# A Nanobody Interface on an LprI-Family Protein

Target, a lysozyme inhibitor LprI family protein from Gammaproteobacteria: MRATLAFIICMLLVQHAFADSHALRAEEKECGEHMSYKRISSCFSALYIKADQELNDQYSRLSNSIDAENRSNLVTAQRLWVKFREADCLFSEPRKESDHIVSSGHSICLTRRTLDRLEQLENYNVKKGCNGCAW

Starting nanobody, the first reference: EVQLAESGGGLVEPGGSLRLSCAASGRTFDIVHMGWGRQAPGKQRELVATILESGSANYVDSVKGRFTISRDNAKNTVYLQMNSLKPEDTAVYYCNARYGEGDEPMQESWGQGTQVTVSS

The two are predicted to dock like this:
Amino acid sequence: MRATLAFIICMLLVQHAFADSHALRAEEKECGEHMSYKRISSCFSALYIKADQELNDQYSRLSNSIDAENRSNLVTAQRLWVKFREADCLFSEPRKESDHIVSSGHSICLTRRTLDRLEQLENYNVKKGCNGCAW
Amino acid sequence: EVQLAESGGGLVEPGGSLRLSCAASGRTFDIVHMGWGRQAPGKQRELVATILESGSANYVDSVKGRFTISRDNAKNTVYLQMNSLKPEDTAVYYCNARYGEGDEPMQESWGQGTQVTVSS
């Protein structure tokens, strides 16, 4: 009985953390349901702007909640990650190179990388002054 | 700090066009995004267009196909070509830059804003 209650509470906390990105993942699914590549591309382009803003908000919250040493490591990781996102998407889904399916893929790549990173930052279990503690 | 200087706002009739520009100056090394936001009366400021260092552009649905963002990396200048303007585009438009500087956390700067009014 006690183990079951602790498991339920833990699942509720995890679900609450995922809820911050959950609406954006639902929008991602809706973007993929459009009938044309032009509408898919437009939808993902708009979603990217929203996802990037939410990522930067979450990054700021995390940065403000950890000590100076861990903040320095986070700053370095995020700056490298931002460069990776752009370079990776230019390689894997080149922007505006052809009239074929690849022309919409760039915005999709940017959006998906951004949502993945948002979830990574949301999933860190930190206490003020104790980064990496079990919690 | 990145300093942002905007120009190009004004009064225009529905269906008209305006071109905004914004020059970034100061100590800038890793400008990740440049972009344009707008704040309509009674609303929160929202980004409507962004452009990456590579030229990759993204737009909100309400401006896609009518607005075009571009940048001149040599001049650290971003432009917003606004065509087919509608009364609902009336807002103060703000230039935006997000950048890394030295070992500091990634930072964001906004310009002073320029008024765009679309009315008959």
């Amino acid at each position: 009985m006690r183990a079951t209650l602790a498991f339920i509470i833990c699942m509720l906390l995890v679900q609450h953390a995922f809820a911050d990105s959950h609406a954006l993942r639902a929008e991602e699914k809706e973007c993929g349901e459009h009938m044309s590549y032009k509408r898919i591309s437009s939808c993902f382009s708009a979603l990217y702007i929203k996802a990037d803003q939410e990522l930067n908000d979450q990054y700021s919250r995390l940065s403000n909640s950890i000590d100076a040493e861990n903040r320095s490591n986070l700053v370095t990781a995020q700056r490298l990650w931002v460069k990776f996102r752009e370079a990776d998407c230019l390689f894997s889904e080149p922007r505006k190179e052809s009239d074929h399916i690849v022309s919409s893929g760039h915005s999709i790549c940017l959006t998906r990388r951004t949502l993945d990173r948002l979830e990574q930052l949301e999933n860190y279990n930190v206490k003020k002054g104790c980064n990496g503690c079990a919690w | 700090e990145v300093q942002l200087a905007e120009s190009g706002g004004g009064l225009v009739e529905p269906g008209g066009s305006l071109r905004l520009s914004c020059a970034a100056s100061g100590r800038t090394f890793d400008i990740v995004h440049m972009g344009w936001g707008r704040q309509a009366p009674g609303k929160q400021r929202e980004l409507v267009a962004t452009i990456l260092e590579s030229g990759s552009a993204n737009y909100v649905d309400s401006v896609k196909g009518r607005f075009t963002i571009s940048r001149d990396n040599a001049k650290n200048t971003v432009y917003l070509q606004m065509n087919s303007l509608k009364p609902e585009d009336t807002a103060v438009y703000y230039c935006n830059a997000r950048y890394g500087e030295g070992d500091e956390p990634m930072q964001e700067s906004w310009g002073q804003g320029t008024q765009v009014t679309v009315s008959s």

Every structure and every effect on binding described here was computed, not measured at the bench; residues are numbered sequentially along each chain shown.

Round 1. The replacements D30->W/S56->D/R98->L/E104->Q were made together, and the set is predicted to be severely damaging, so the reference was unchanged. In the reference, the binder's D30 formed a salt bridge with the target's K83, R98 formed one with D52, S56 hydrogen-bonded to R95 and H106, and the backbone of E104 hydrogen-bonded to R79. The variant's contacts could not be modelled reliably. Exchanging D30 and R98 for uncharged side chains removes both salt bridges, a plausible cost, but the set does not show which replacement mattered most.

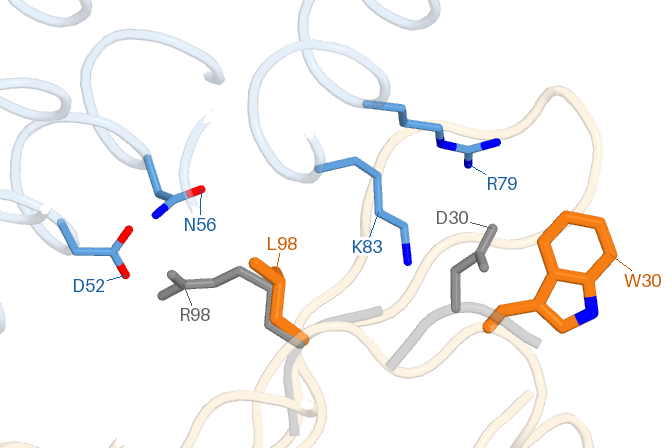
Close-up of D30->W and R98->L, with the variant laid onto the earlier design's pose, near target residues D52, N56, R79 and K83; the old side chains are gray, the new ones orange and the target's residues blue. In every panel, a dashed line is a polar contact in that particular model; the text goes by what most predictions agree on, which may be fewer bonds.

Round 2. S56->D/M106->W, in CDR2 and CDR3, is predicted to be severely damaging, and neither replacement was kept. The binder's S56 had hydrogen-bonded to the target's R95 and H106, while M106 made only slight contact with Y59, R79 and V82. Again the new contacts could not be placed with confidence. Tryptophan is much bulkier than methionine and may have fitted poorly, but the pair cannot separate that from an effect of the aspartate.

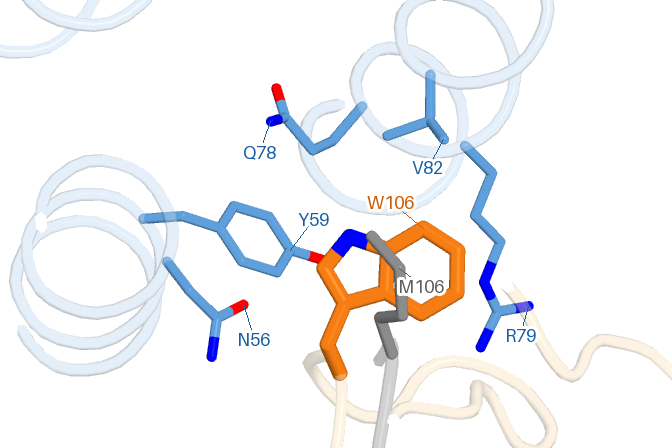
Close-up of M106->W near target residues N56, Y59, Q78, R79 and V82.

Round 3. V32->Y/G100->A, in CDR1 and CDR3, is predicted to be advantageous, and both replacements entered the reference. V32 had packed against the target's V82; Y32 kept that contact, added packing on K83 and hydrogen-bonded to R79. A100 packed against R79, which G100 had only brushed. Elsewhere, the binder's M106 gained packing on Q78, while R98 lost its salt bridge with D52. Tyrosine combines an aromatic ring with a polar hydroxyl, which may suit this mixed surface, though the pair leaves the credit shared.

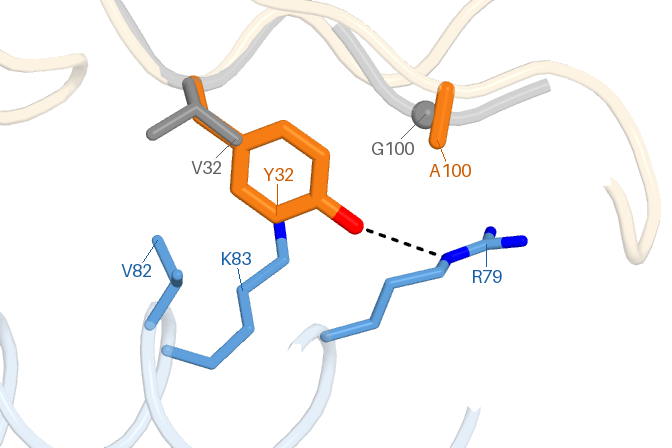
Close-up of V32->Y and G100->A near target residues R79, V82 and K83.

Round 4. H33->Q, a single replacement in CDR1, is predicted to be advantageous and was carried forward. H33 had hydrogen-bonded to the target's Y48; Q33 did so to both Y48 and D52. The binder's R98 regained its salt bridge with D52, T50 packed against I49, and P105 reached Y59. In exchange, Y32 lost its hydrogen bond to R79 and its packing on K83, and A100 lost its packing on R79. Glutamine's uncharged, polar side chain probably suits this polar pair.

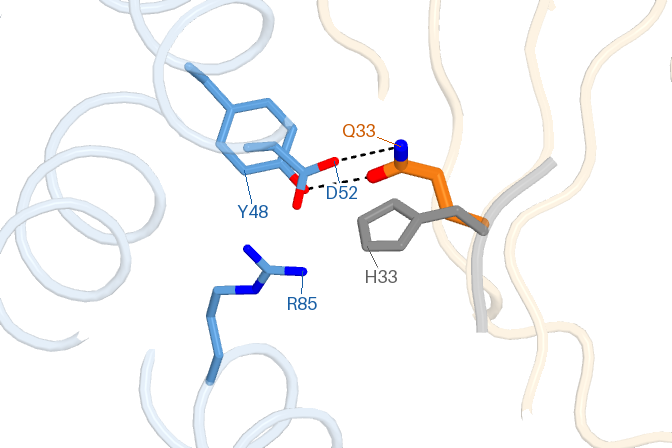
Close-up of H33->Q near target residues Y48, D52 and R85.

Round 5. A100->F, in CDR3, is predicted to be tolerated, with no real change in binding, and the reference kept A100. The alanine had made only slight contact with the target's R79, whereas F100 packed against V75, Q78, R79 and V82. Nearby, the binder's P105 gave up Q78 and R79 for R71, and M106 lost its packing on Q78. The new aromatic contacts may have been offset by these neighboring losses.

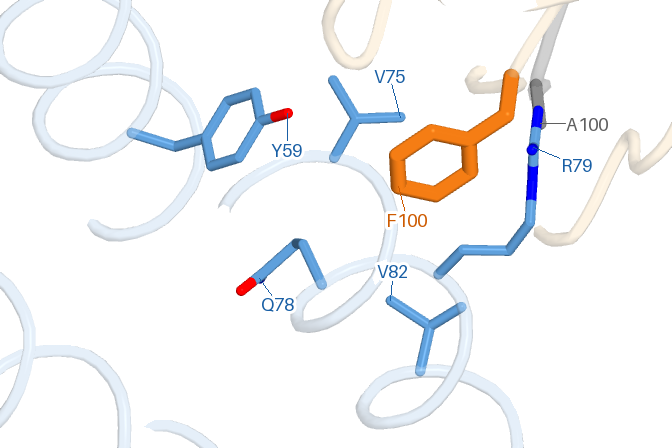
Close-up of A100->F near target residues Y59, V75, Q78, R79 and V82.

Round 6. S56->D, now tested alone in CDR2, is predicted to be severely damaging, and S56 stayed. The serine had hydrogen-bonded to the target's H106. D56 kept that bond, formed a salt bridge with R95 and packed against both residues. On paper this looks like a gain, so the contacts do not explain the result. They show only that a modelled salt bridge is no guarantee of better predicted binding. The same replacement was present in rounds 1 and 2, which makes its partners there harder still to judge.

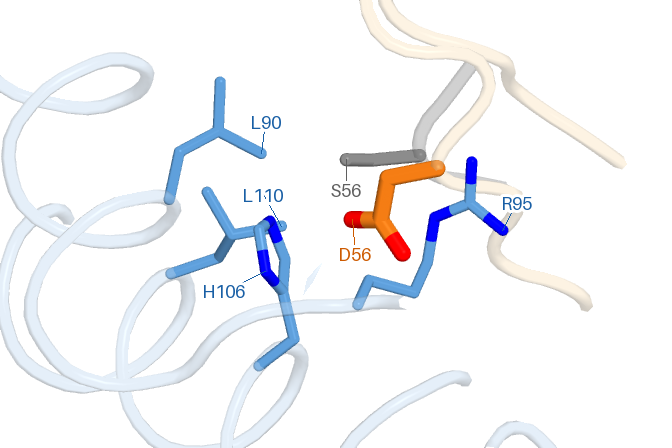
Close-up of S56->D near target residues L90, R95, H106 and L110.

Round 7. S54->A/S56->G, both in CDR2, is predicted to be tolerated; the reference was left as it was. A54 kept the backbone hydrogen bonds to the target's E86 and R95 and some packing on E86, but lost the serine side chain's hydrogen bond to E86 and its packing on L90. G56 lost the hydrogen bond to H106 and made only slight contact with R95, V102 and H106. In CDR3, A100 and M106 gained packing on R79, and the backbone of M106 hydrogen-bonded to Y59, while P105 lost its packing on Y59, Q78 and R79. The CDR3 gains may have compensated for the lost polar contacts.

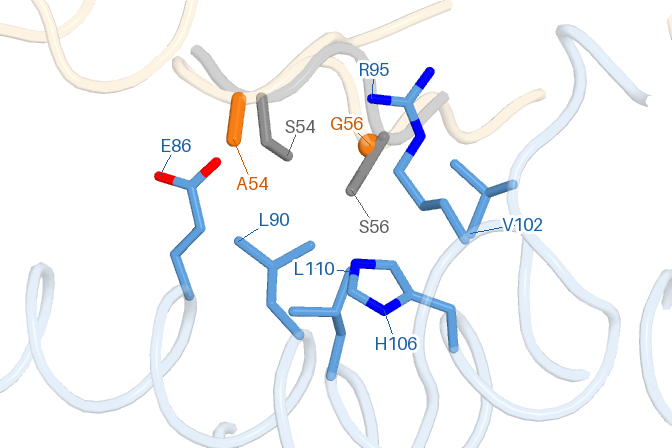
Close-up of S54->A and S56->G near target residues E86, L90, R95, V102, H106 and L110.

Round 8. S56->T/N58->F/A100->F/M106->L is predicted to be advantageous, and all four replacements entered the reference. T56 hydrogen-bonded to the target's R95 and packed against L110, in place of the serine's bond to H106. N58 had hydrogen-bonded to S45 and S107; F58 gave up those bonds and its contact with S45, but packed against Y48, I49, S107 and L110. F100 packed against Q78, R79 and V82. L106 kept packing on Y59, added a backbone hydrogen bond to it, and lost contact with L55 and Q78. The binder's D30 lost its salt bridge with K83. More nonpolar surface against the target probably helped, but the gain belongs to the set.

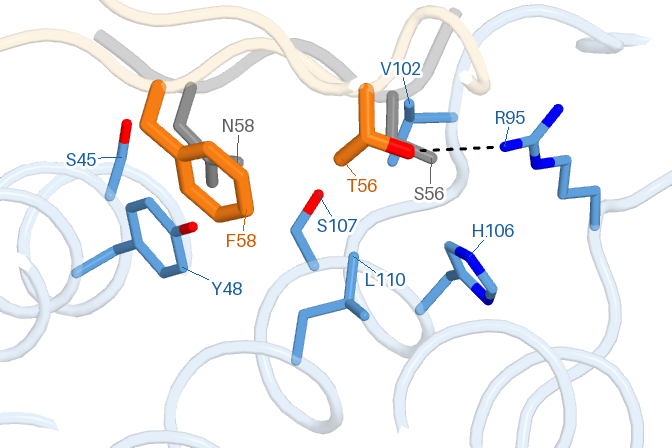
Close-up of N58->F and S56->T near target residues S45, Y48, R95, V102, H106, S107 and L110.

Round 9. F58->L/G102->P is predicted to be damaging, and neither replacement was kept. L58 packed against the target's S45, Y48 and L110 but lost I49 and S107. P102 lost the backbone hydrogen bond that G102 had made to R79, and T56 lost its packing on L110. Restored salt bridges from the binder's D30 and E53 to K83 did not rescue the design. Leucine lacks phenylalanine's aromatic ring, which may be part of the cost, but the proline could equally be responsible.

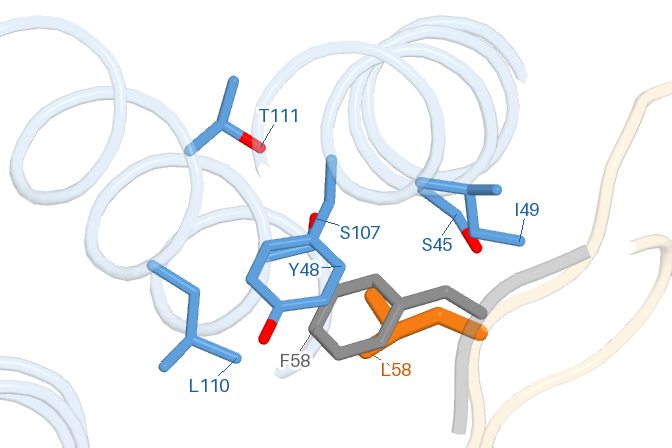
Close-up of F58->L near target residues S45, Y48, I49, S107, L110 and T111.

Round 10. Q33->R/F100->W/E104->R/L106->M is predicted to be tolerated, and the reference was retained. R33 formed a salt bridge with the target's D52, but R98 lost its own with the same residue. W100 packed against Y59, V75, Q78 and R79, giving up V82. R104, like E104, made only slight contact with V75. M106 kept its packing on Y59 without the backbone hydrogen bond. Replacing one positive partner of D52 with another may help explain the even result.

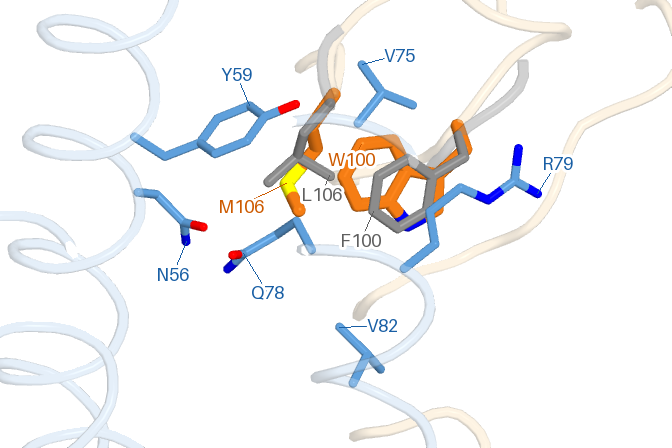
Close-up of F100->W and L106->M near target residues N56, Y59, V75, Q78, R79 and V82.

Round 11. E104->N/L106->I, both in CDR3, is predicted to be tolerated, and the reference did not change. N104 made the same slight contact with the target's V75 as E104 had. I106 kept the backbone hydrogen bond to Y59 and the packing on it, and added packing on Q78; the binder's P105 also gained Y59. Isoleucine and leucine are similar in size and both nonpolar, which fits the small effect.

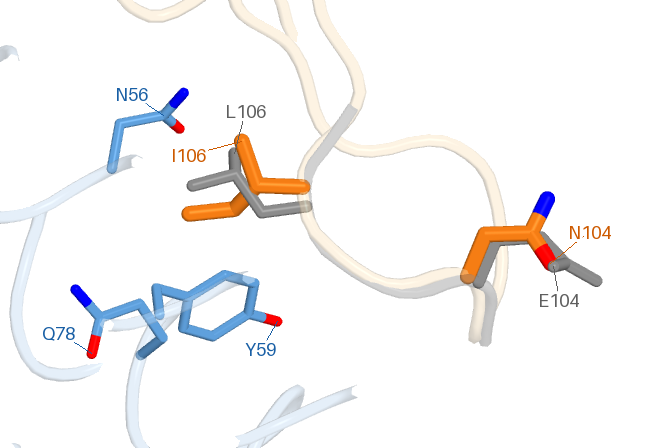
Close-up of L106->I and E104->N near target residues N56, Y59 and Q78.

Round 12. L52->D, a single replacement in CDR2, is predicted to be severely damaging, and L52 was retained. The leucine had packed against the target's L110. The binder's new D52 lost that contact and brought a negative charge close to the target's E86. The binder's D30 and E53 formed salt bridges with K83, and Y32 hydrogen-bonded to N56, but Q33 lost its bond to Y48. Losing nonpolar contact while placing like charges together probably accounts for much of the harm.

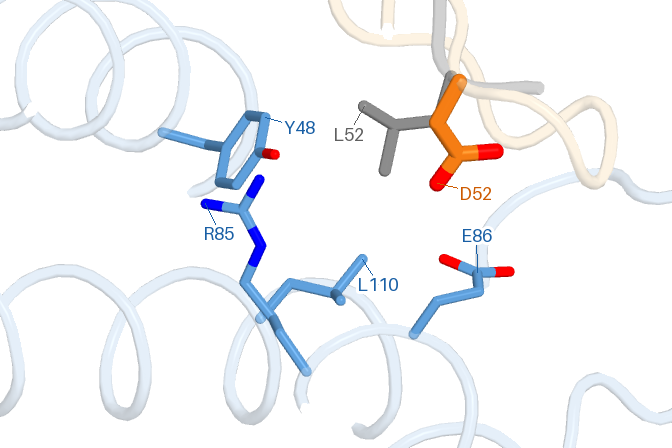
Close-up of L52->D near target residues Y48, R85, E86 and L110.

Round 13. F58->T, tested alone in CDR2, is predicted to be severely damaging, and F58 stayed. T58 packed against the target's S45, Y48 and I49, but lost S107 and L110. The disturbance spread: T56 lost L110, and the backbone hydrogen bonds from Y59 to S45 and from L106 to the target's Y59 disappeared. Threonine is smaller and lacks an aromatic ring, so it probably fills this site less well.

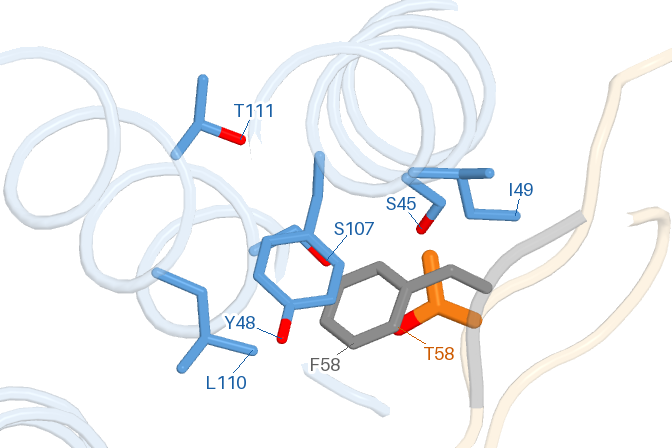
Close-up of F58->T near target residues S45, Y48, I49, S107, L110 and T111.

Round 14. L52->F/T56->S, both in CDR2, is predicted to be damaging, and the reference was kept. F52 still packed against the target's L110 and added Y48, R85 and E86. S56 hydrogen-bonded to R95 and H106 but lost the threonine's packing on L110. The binder's D30 regained its salt bridge with K83, and F58 gained packing on S45. These contacts give no clear reason for the loss, and the pair does not show which replacement caused it.

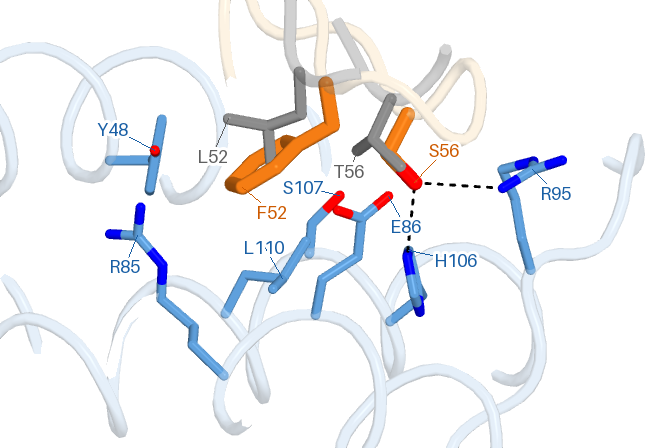
Close-up of L52->F and T56->S near target residues Y48, R85, E86, R95, H106, S107 and L110.

Round 15. F58->I/F100->E is predicted to be severely damaging, and both phenylalanines were kept. I58 packed against the target's S45, Y48 and I49, losing S107 and L110. E100 formed a salt bridge with K83 and packed against R79, but lost Q78 and V82. The backbone hydrogen bonds from the binder's Y59 to S45 and A46 also vanished. The loss of aromatic surface at both sites is a likely contributor, though their shares cannot be separated.

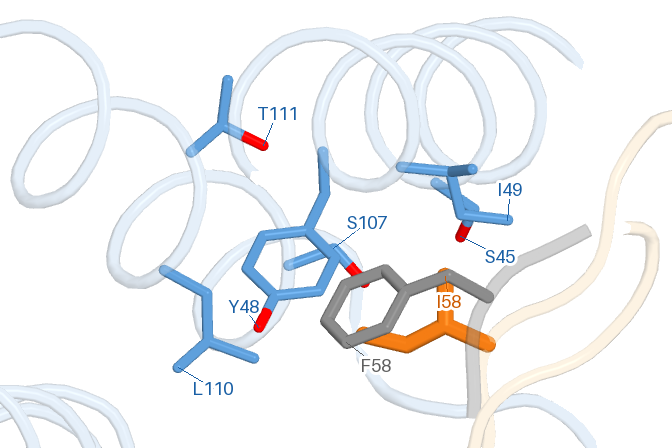
Close-up of F58->I near target residues S45, Y48, I49, S107, L110 and T111.

Round 16. Y32->V/T56->S/F58->N/F100->G is predicted to be damaging, and none of the four was adopted. V32 still packed against the target's V82. S56 hydrogen-bonded to R95 and H106 but lost L110; N58 regained hydrogen bonds to S45 and S107 while also losing L110; G100 made only slight contact with R79. The binder's R98 lost its salt bridge with D52, although D30 and E53 gained salt bridges with K83. The recovered polar contacts probably did not replace the lost nonpolar surface.

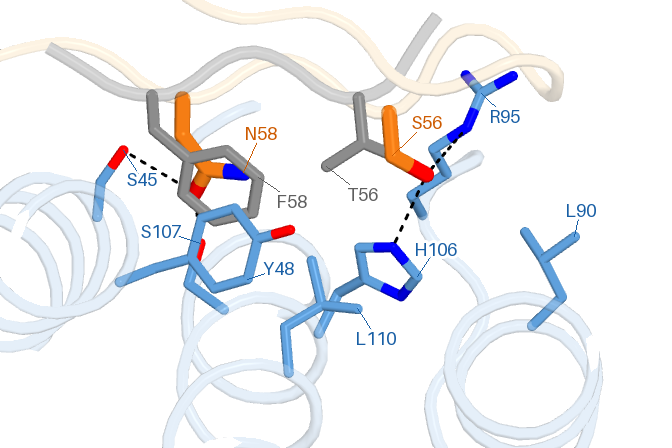
Close-up of F58->N and T56->S near target residues S45, Y48, L90, R95, H106, S107 and L110.

The best design overall was the one reached in round 8, predicted to bind far better than the start. It carries V32->Y/H33->Q/S56->T/N58->F/G100->F/M106->L relative to the starting nanobody: EVQLAESGGGLVEPGGSLRLSCAASGRTFDIYQMGWGRQAPGKQRELVATILESGTAFYVDSVKGRFTISRDNAKNTVYLQMNSLKPEDTAVYYCNARYFEGDEPLQESWGQGTQVTVSS

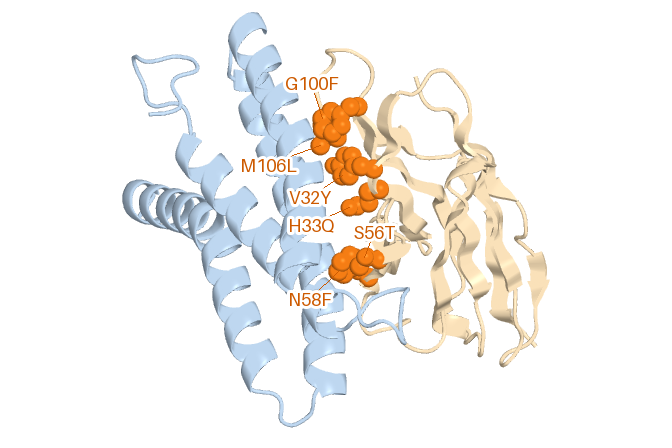
The whole final complex, with the target in pale blue, the binder in pale orange and the side chains that differ from the start shown as orange spheres.

What this target wants from a binder, as far as the predictions go, is nonpolar surface flanked by well-placed polar groups. They most clearly favor an aromatic side chain at position 58, against the target's Y48, I49, S107 and L110: threonine alone was severely damaging, and leucine, isoleucine and asparagine appeared only in sets that also lost ground. Position 52 favors leucine beside L110. Aspartate there, near E86, is to be avoided, and phenylalanine is doubtful because it was tried only with T56->S.

Position 56 favors a small, uncharged side chain. Threonine belongs to the best design and glycine was tolerated in an earlier pair, but aspartate was severely damaging even alone. Position 33 favors a polar side chain facing Y48 and D52: glutamine helped on its own, and arginine was tolerated within a set.

In CDR3, position 100 accepts a large aromatic residue near Q78 and R79, although phenylalanine alone brought no gain over alanine. Position 106 accepts leucine, methionine or isoleucine beside the target's Y59, and position 104 appears permissive. Tyrosine at 32 and glycine at 102 are reasonable to keep, but neither was tested in isolation. Finally, new salt bridges with K83 or R95 should not be trusted by themselves, since several designs that gained them were still predicted to bind worse.